Q: An aspartate in a loop, just ahead of a cysteine, marks the site on this bacterial (2Fe-2S) ferredoxin domain-containing protein.

The target is: MSVQFCIGGCCTRAGAREAYEALLDSLKEAGALGKVSVVPVDCVDMCSDAPVLRQLPDRKWARRVSPAWAARLGRDLAKDRRAR

The starting 80-residue minibinder is: MSEYVKYIIRQMLKYPRFYYRSAENIVANLSDEQAIEAYEEVRRLLEENRKRGFSREQQIALRYVLRVFERRVRRIRRRQ

Modelled complex:
Amino acid sequence: MSVQFCIGGCCTRAGAREAYEALLDSLKEAGALGKVSVVPVDCVDMCSDAPVLRQLPDRKWARRVSPAWAARLGRDLAKDRRAR
Amino acid sequence: MSEYVKYIIRQMLKYPRFYYRSAENIVANLSDEQAIEAYEEVRRLLEENRKRGFSREQQIALRYVLRVFERRVRRIRRRQ
Repeated sequence: MSVQFCIGGCCTRAGAREAYEALLDSLKEAGALGKVSVVPVDCVDMCSDAPVLRQLPDRKWARRVSPAWAARLGRDLAKDRRAR
Repeated sequence: MSEYVKYIIRQMLKYPRFYYRSAENIVANLSDEQAIEAYEEVRRLLEENRKRGFSREQQIALRYVLRVFERRVRRIRRRQ
């Protein structure tokens, strides 16, 4: 499982760092840090929707990602990725 | 060196303030061979620092990442 997380300048101003850290923290707490790859990516030109992330292979961007939402995502992904 | 490792290192140098938190996630998702490749490349970059003129933030990120990757590589070598 890979998550692409936008960390471009406008996303950073919209709070991407806090949400990105919340996602990684929740994965670490759930023991899934090695099962979900979180890939920081350059600006994807969606500044009005920032912060944004998407879960590959799904190409639809989640928009206005909050730290709380990102932490919940991390816990959910950890459950889904515990299978081989 | 795998394309994924090349991409990760390029992104780390471009966004060093984000990447120190990524290091544990990154190395945990690499194969044993990729982890060794990544460790060796980061070590090489730090040795080249004087020539390359990395920023303070890049140097901090590279040093932190090196320590995290080294721990993974030491575990790999103990199992072998």

How do they meet?

A: That aspartate, target D42, meets binder Q11, K14 and Y15, while the binder's second helix lies against a target helix and strand. All structures and outcomes here are computed, not measured. Each trial starts from the best design so far, the template.

Q: Should I expect F18Y with Y19R to boost binding?

A: Yes, a boost is predicted, and both enter the template. In helix 2, Y18 keeps the phenylalanine's packing against target I7, R17 and Y20, and adds hydrogen bonds to target T12 and the R17 backbone. R19 gives up the tyrosine's contact with target P40. The new hydroxyl at 18 may explain the gain, but this trial cannot separate the changes.

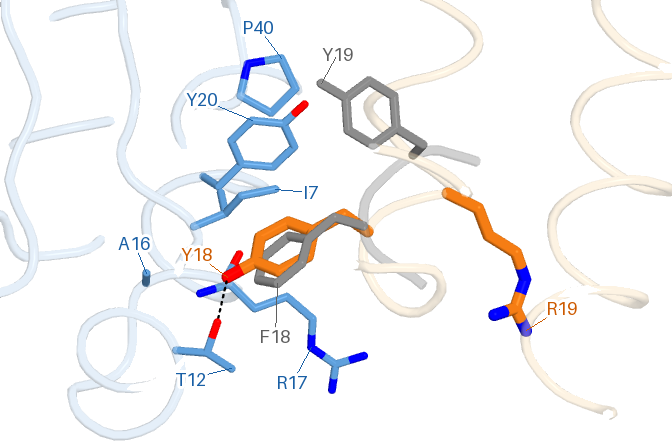
F18Y and Y19R near target I7, T12, R17, Y20 and P40, with old side chains gray, new ones orange and target residues blue. Here and below, any dashes link polar atoms that lie close in one sampled model; the text goes by what most predictions agree on, which may be fewer bonds.

Q: Would the Y20R variant hurt the binder's grip?

A: No, predicted binding holds about steady, and the template stays. Neither side chain at this helix 2 position makes lasting contact with the target.

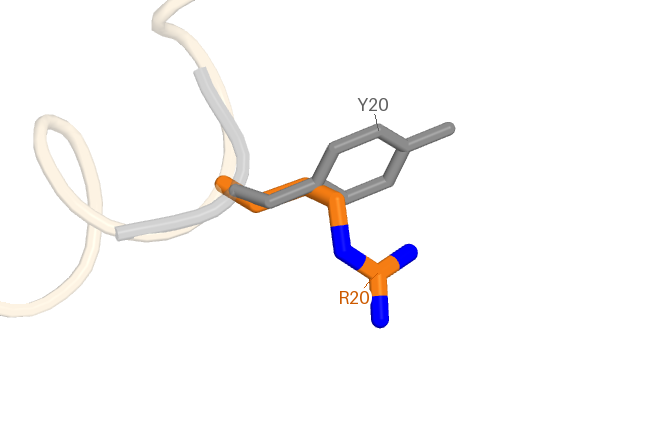
Binder Y20R, with no target residue close enough to draw.

Q: How would you characterise the impact of K14L on the bound state?

A: The modelled bound state is greatly destabilised. K14, in helix 1, forms a salt bridge with target D42, which leucine cannot do. The variant has no reliable placement, so blaming the lost charge is an inference.

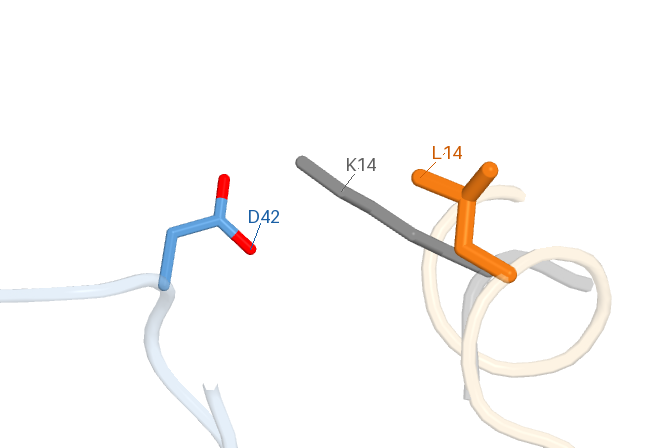
K14L beside target D42, overlaid on the template's pose.

Q: Is binding lower or higher after Y7F, K14E and Y18I?

A: Much lower, by prediction, with no dependable pose. Y7, in helix 1, hydrogen-bonds to the target's P40 backbone, and phenylalanine lacks its hydroxyl. E14 would face target D42 with a like charge, and I18 lacks both ring and hydroxyl. Any of these could contribute.

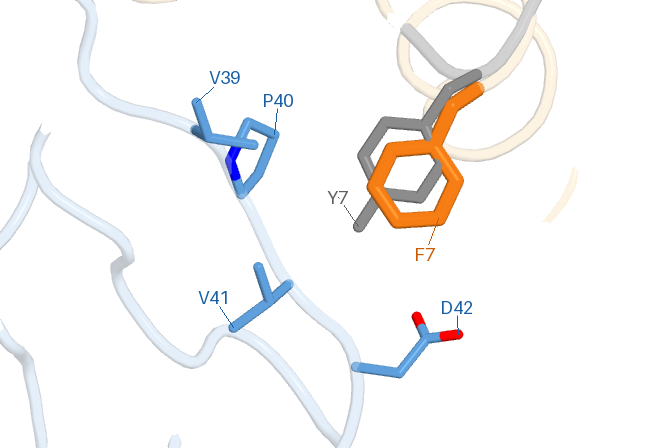
Y7F near target V39, P40, V41 and D42, overlaid on the template's pose.

Q: Does Y15E leave affinity intact?

A: No, predicted affinity drops sharply. Y15, in a binder loop, rests against target I7 and G8 and hydrogen-bonds to D42. The variant's placement is uncertain, but glutamate probably sacrifices that packing and repels the aspartate.

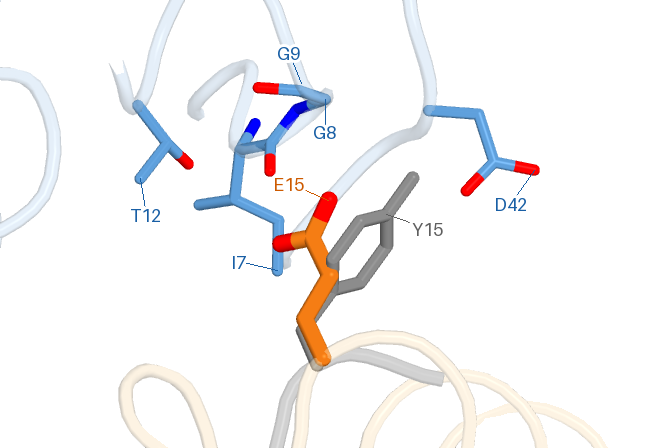
Y15E near target I7, G8 and D42, overlaid on the template's pose.

Q: Should I expect S22M to boost binding?

A: Yes, a boost is expected, and M22 joins the template. In helix 2, serine touches target Y20, whereas methionine lies against target P40. A longer, flexible, nonpolar side chain plausibly suits the proline ring.

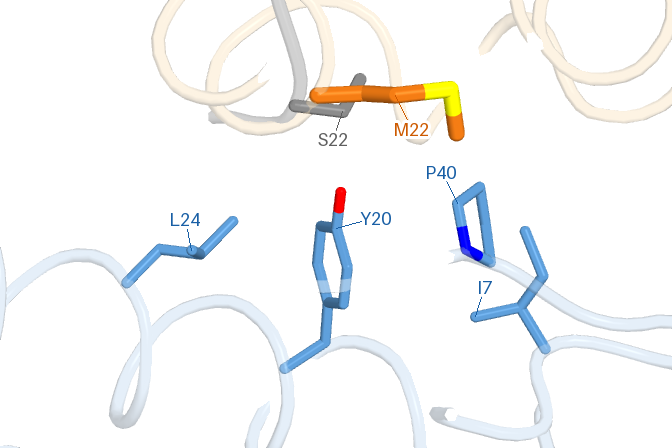
S22M among target I7, Y20, L24 and P40.

Q: Would E24V with A28I hurt the grip?

A: Yes, it is predicted to weaken greatly, leaving no trustworthy pose. In helix 2, E24 forms a salt bridge with target K28, and A28 sits against target L33. Valine removes the charge and isoleucine may crowd the contact, but neither effect is isolated.

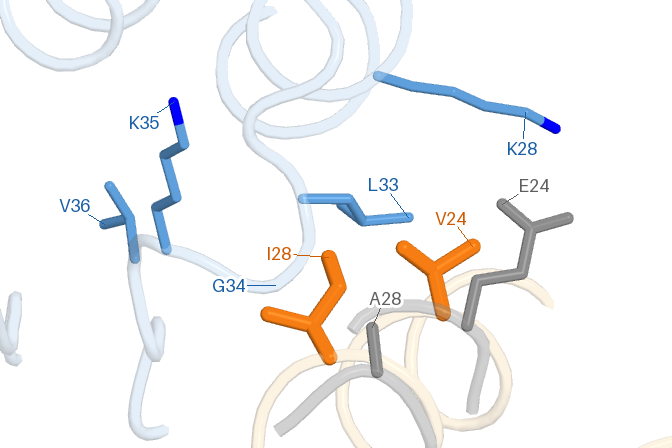
E24V and A28I near target K28, L33 and G34, overlaid on the template's pose.

Q: How do M12L, Y20R and E24D affect the bound state?

A: The modelled bound state is stabilised, and all three enter the template. Binder positions 12, in helix 1, and 20 have no persistent target contact before or after. The shorter D24 loses the salt bridge and only grazes target K28 and L33. These contacts don't explain the gain, though they suggest that bridge is dispensable.

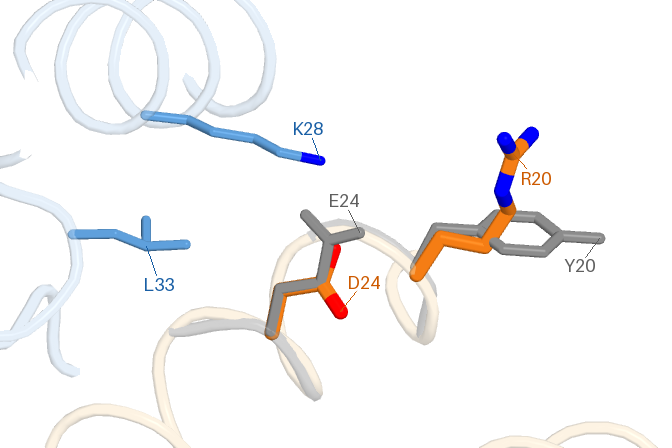
E24D and Y20R, with target K28 and L33.

Q: Is binding lower or higher after R21Q?

A: Far lower, as computed. R21, in helix 2, lies along target Y20, E21 and L24 and forms salt bridges with E21 and D25. Glutamine still touches target Y20 and hydrogen-bonds to E21, but loses the bridges and the L24 contact. This acidic patch seems to favor both charge and reach.

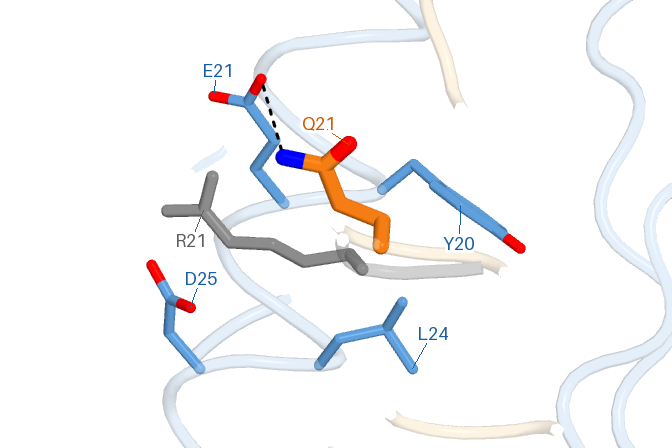
R21Q beside target Y20, E21, L24 and D25.

Q: Does Q11V with R21K leave affinity intact?

A: No, predicted affinity falls steeply. Q11, in helix 1, hydrogen-bonds to target D42 and the P40 backbone, while valine keeps only the packing against P40. K21 retains the bridge to target D25 but loses the E21 bridge and the Y20 contact. Either change could be responsible.

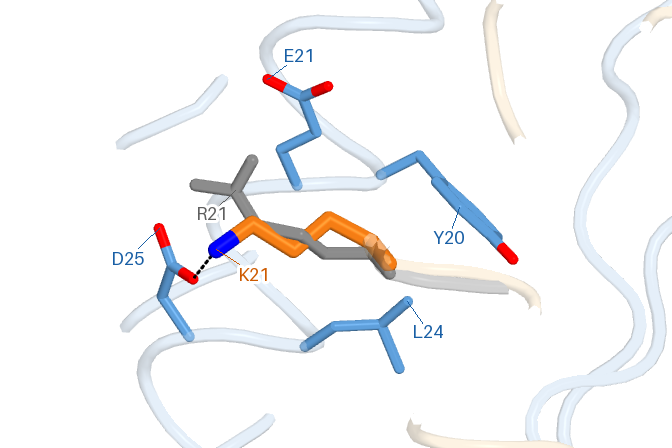
R21K beside target Y20, E21, L24 and D25.

Q: Should I expect a boost from Y4R, Q11H and R17Y?

A: No, expect a large decline. Position 4, in helix 1, only brushes target S37 either way. H11 touches target P40 and V41 without glutamine's hydrogen bonds. Y17, in helix 2, replaces a like-charge encounter with target R17 by packing, but a backbone hydrogen bond goes too. The lost bonds may outweigh the new packing.

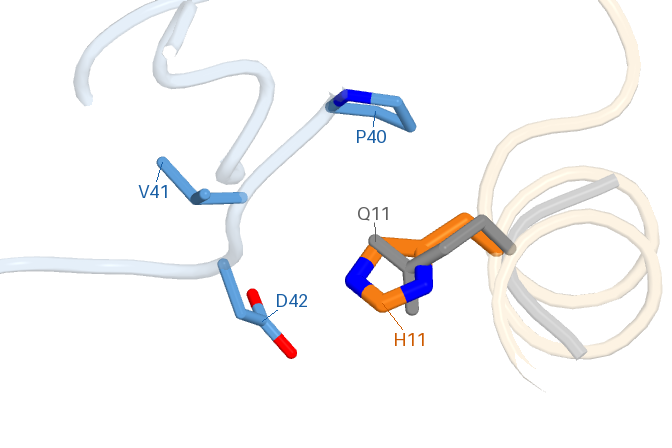
Q11H near target P40, V41 and D42.

Q: Would Y7E, Q11M and M22G hurt the grip?

A: Yes, modelled binding weakens severely. E7 loses the tyrosine's hold on target V39 and P40. M11 touches target I7, P40, V41 and D42 but makes no hydrogen bonds. G22 gives up target P40, scarcely reaches Y20 and L24, and may loosen its own helix. Their shares of the loss are unknown.

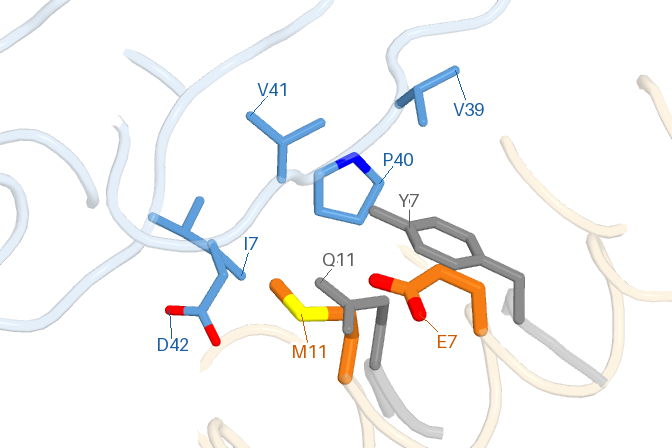
Q11M and Y7E near target I7, V39, P40, V41 and D42.

Q: What is the impact of R10Y, N25R and A28R on the bound state?

A: It is strongly destabilised in the prediction, with no settled pose. R10, in helix 1, has no regular target partner. N25, in helix 2, touches target L24 and hydrogen-bonds to the backbone of L33, V36 and V38. Arginines at 25 and 28 may be too large for so close a fit.

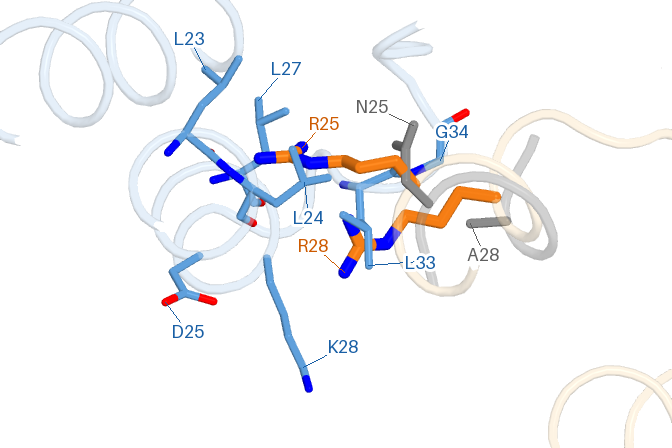
N25R and A28R near target L24, K28 and L33, overlaid on the template's pose.

Q: Is binding lower or higher after M22F, A28N and N29Q?

A: Predicted binding is much lower, and the variant cannot be placed reliably. N29, in helix 2, hydrogen-bonds to the target backbone at L33 and V36 and touches G34 and S37. Glutamine may overshoot those partners, while rigid F22 and polar N28 may fit poorly against target P40 and L33.

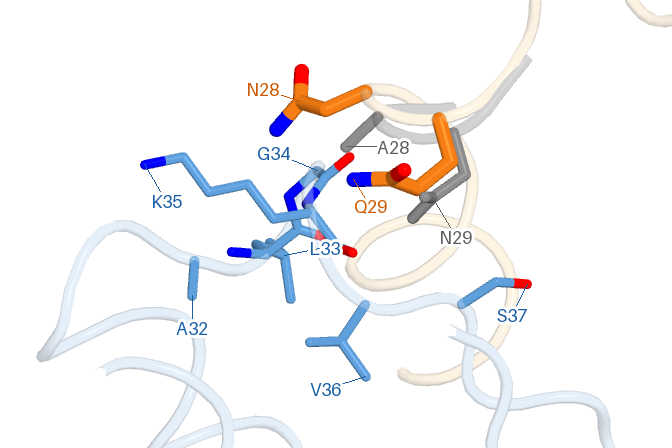
N29Q and A28N near target L33, G34, V36 and S37, overlaid on the template's pose.

Q: Does Y7H leave affinity intact?

A: No, computed affinity drops. Histidine keeps the hydrogen bond to the target's P40 backbone but loses the V39 packing, and binder Q11 loses its own bond to that backbone. Tyrosine's larger ring seems to cover this strand better.

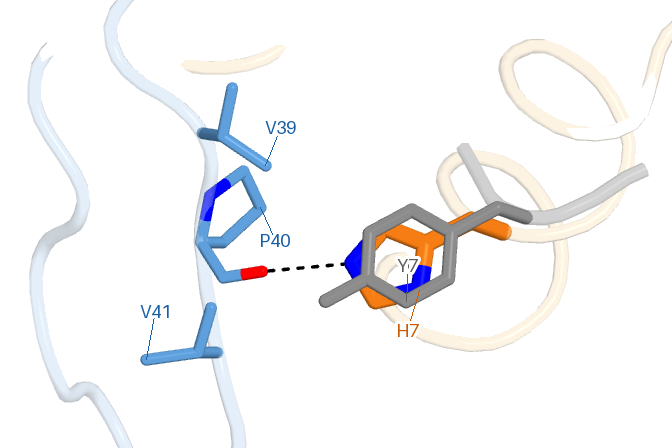
Y7H beside target V39, P40 and V41.

Q: Should I expect K14W, R21Y and N29H to boost binding?

A: No, expect a steep decline, with no credible pose. Aromatic rings at 14 and 21 cannot replace the salt bridges to target D42, E21 and D25, and H29 may not reproduce asparagine's backbone bonds. No single change can be blamed.

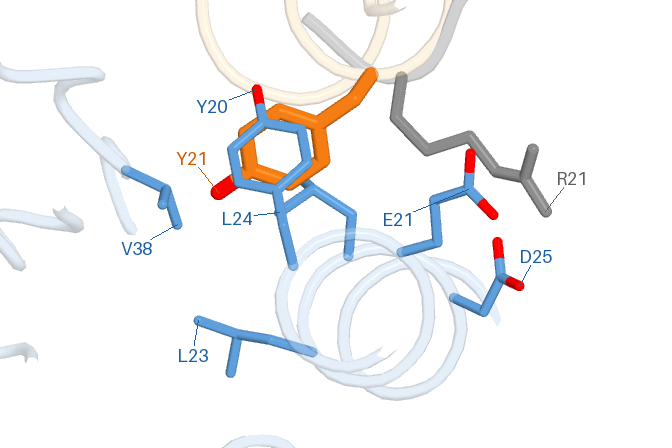
R21Y near target Y20, E21, L24 and D25, overlaid on the template's pose.

Q: Would R19Y hurt the grip?

A: No, binding is predicted to stay about level, and the template keeps R19. Neither residue holds a target contact here, although binder R21 loses its packing against target Y20. This reversal suggests that F18Y supplies the first trial's gain.

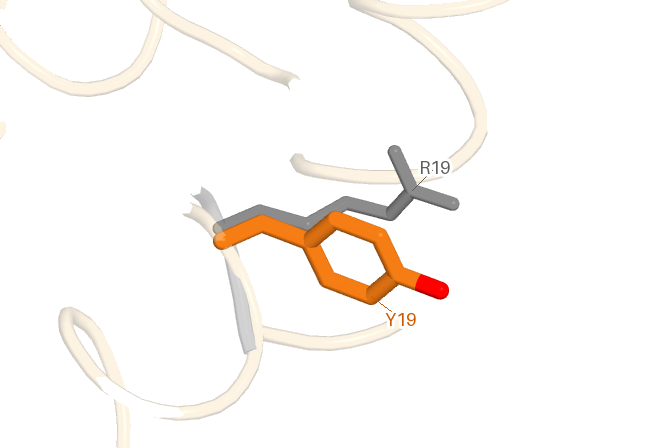
Binder R19Y, with no target residue close enough to draw.

Q: Which design is best overall?

A: The template carrying M12L, F18Y, Y19R, Y20R, S22M and E24D. It is predicted to bind far better than the start, with a confidently modelled interface.

Its sequence is: MSEYVKYIIRQLLKYPRYRRRMADNIVANLSDEQAIEAYEEVRRLLEENRKRGFSREQQIALRYVLRVFERRVRRIRRRQ

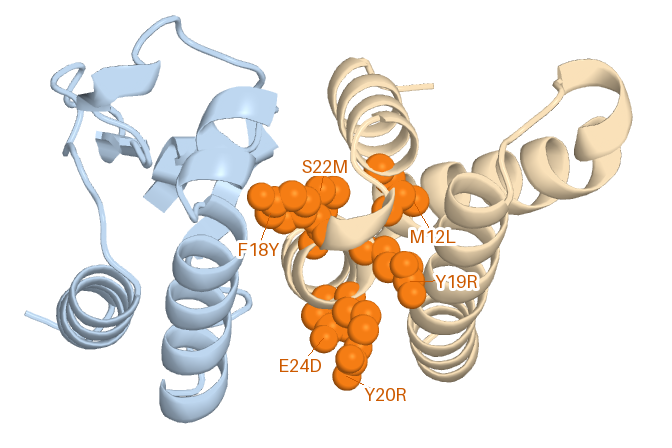
The final complex, with the target pale blue, the binder pale orange and side chains that differ from the start as orange spheres.

Q: What does this target want from a binder?

A: The predictions favor positive charges facing its acids: binder K14 at target D42, and R21 at target E21 and D25. They favor tyrosines that both pack and hydrogen-bond at binder positions 7, 15 and 18, and methionine at 22 against target P40. On evidence from combined changes only, they also favor the amides Q11, N25 and N29 bonding to the target backbone, and a small A28. They argue against removing the charge at 14 or 21, placing acids near target D42, trading hydrogen bonds for packing alone, and adding bulk beside target L33.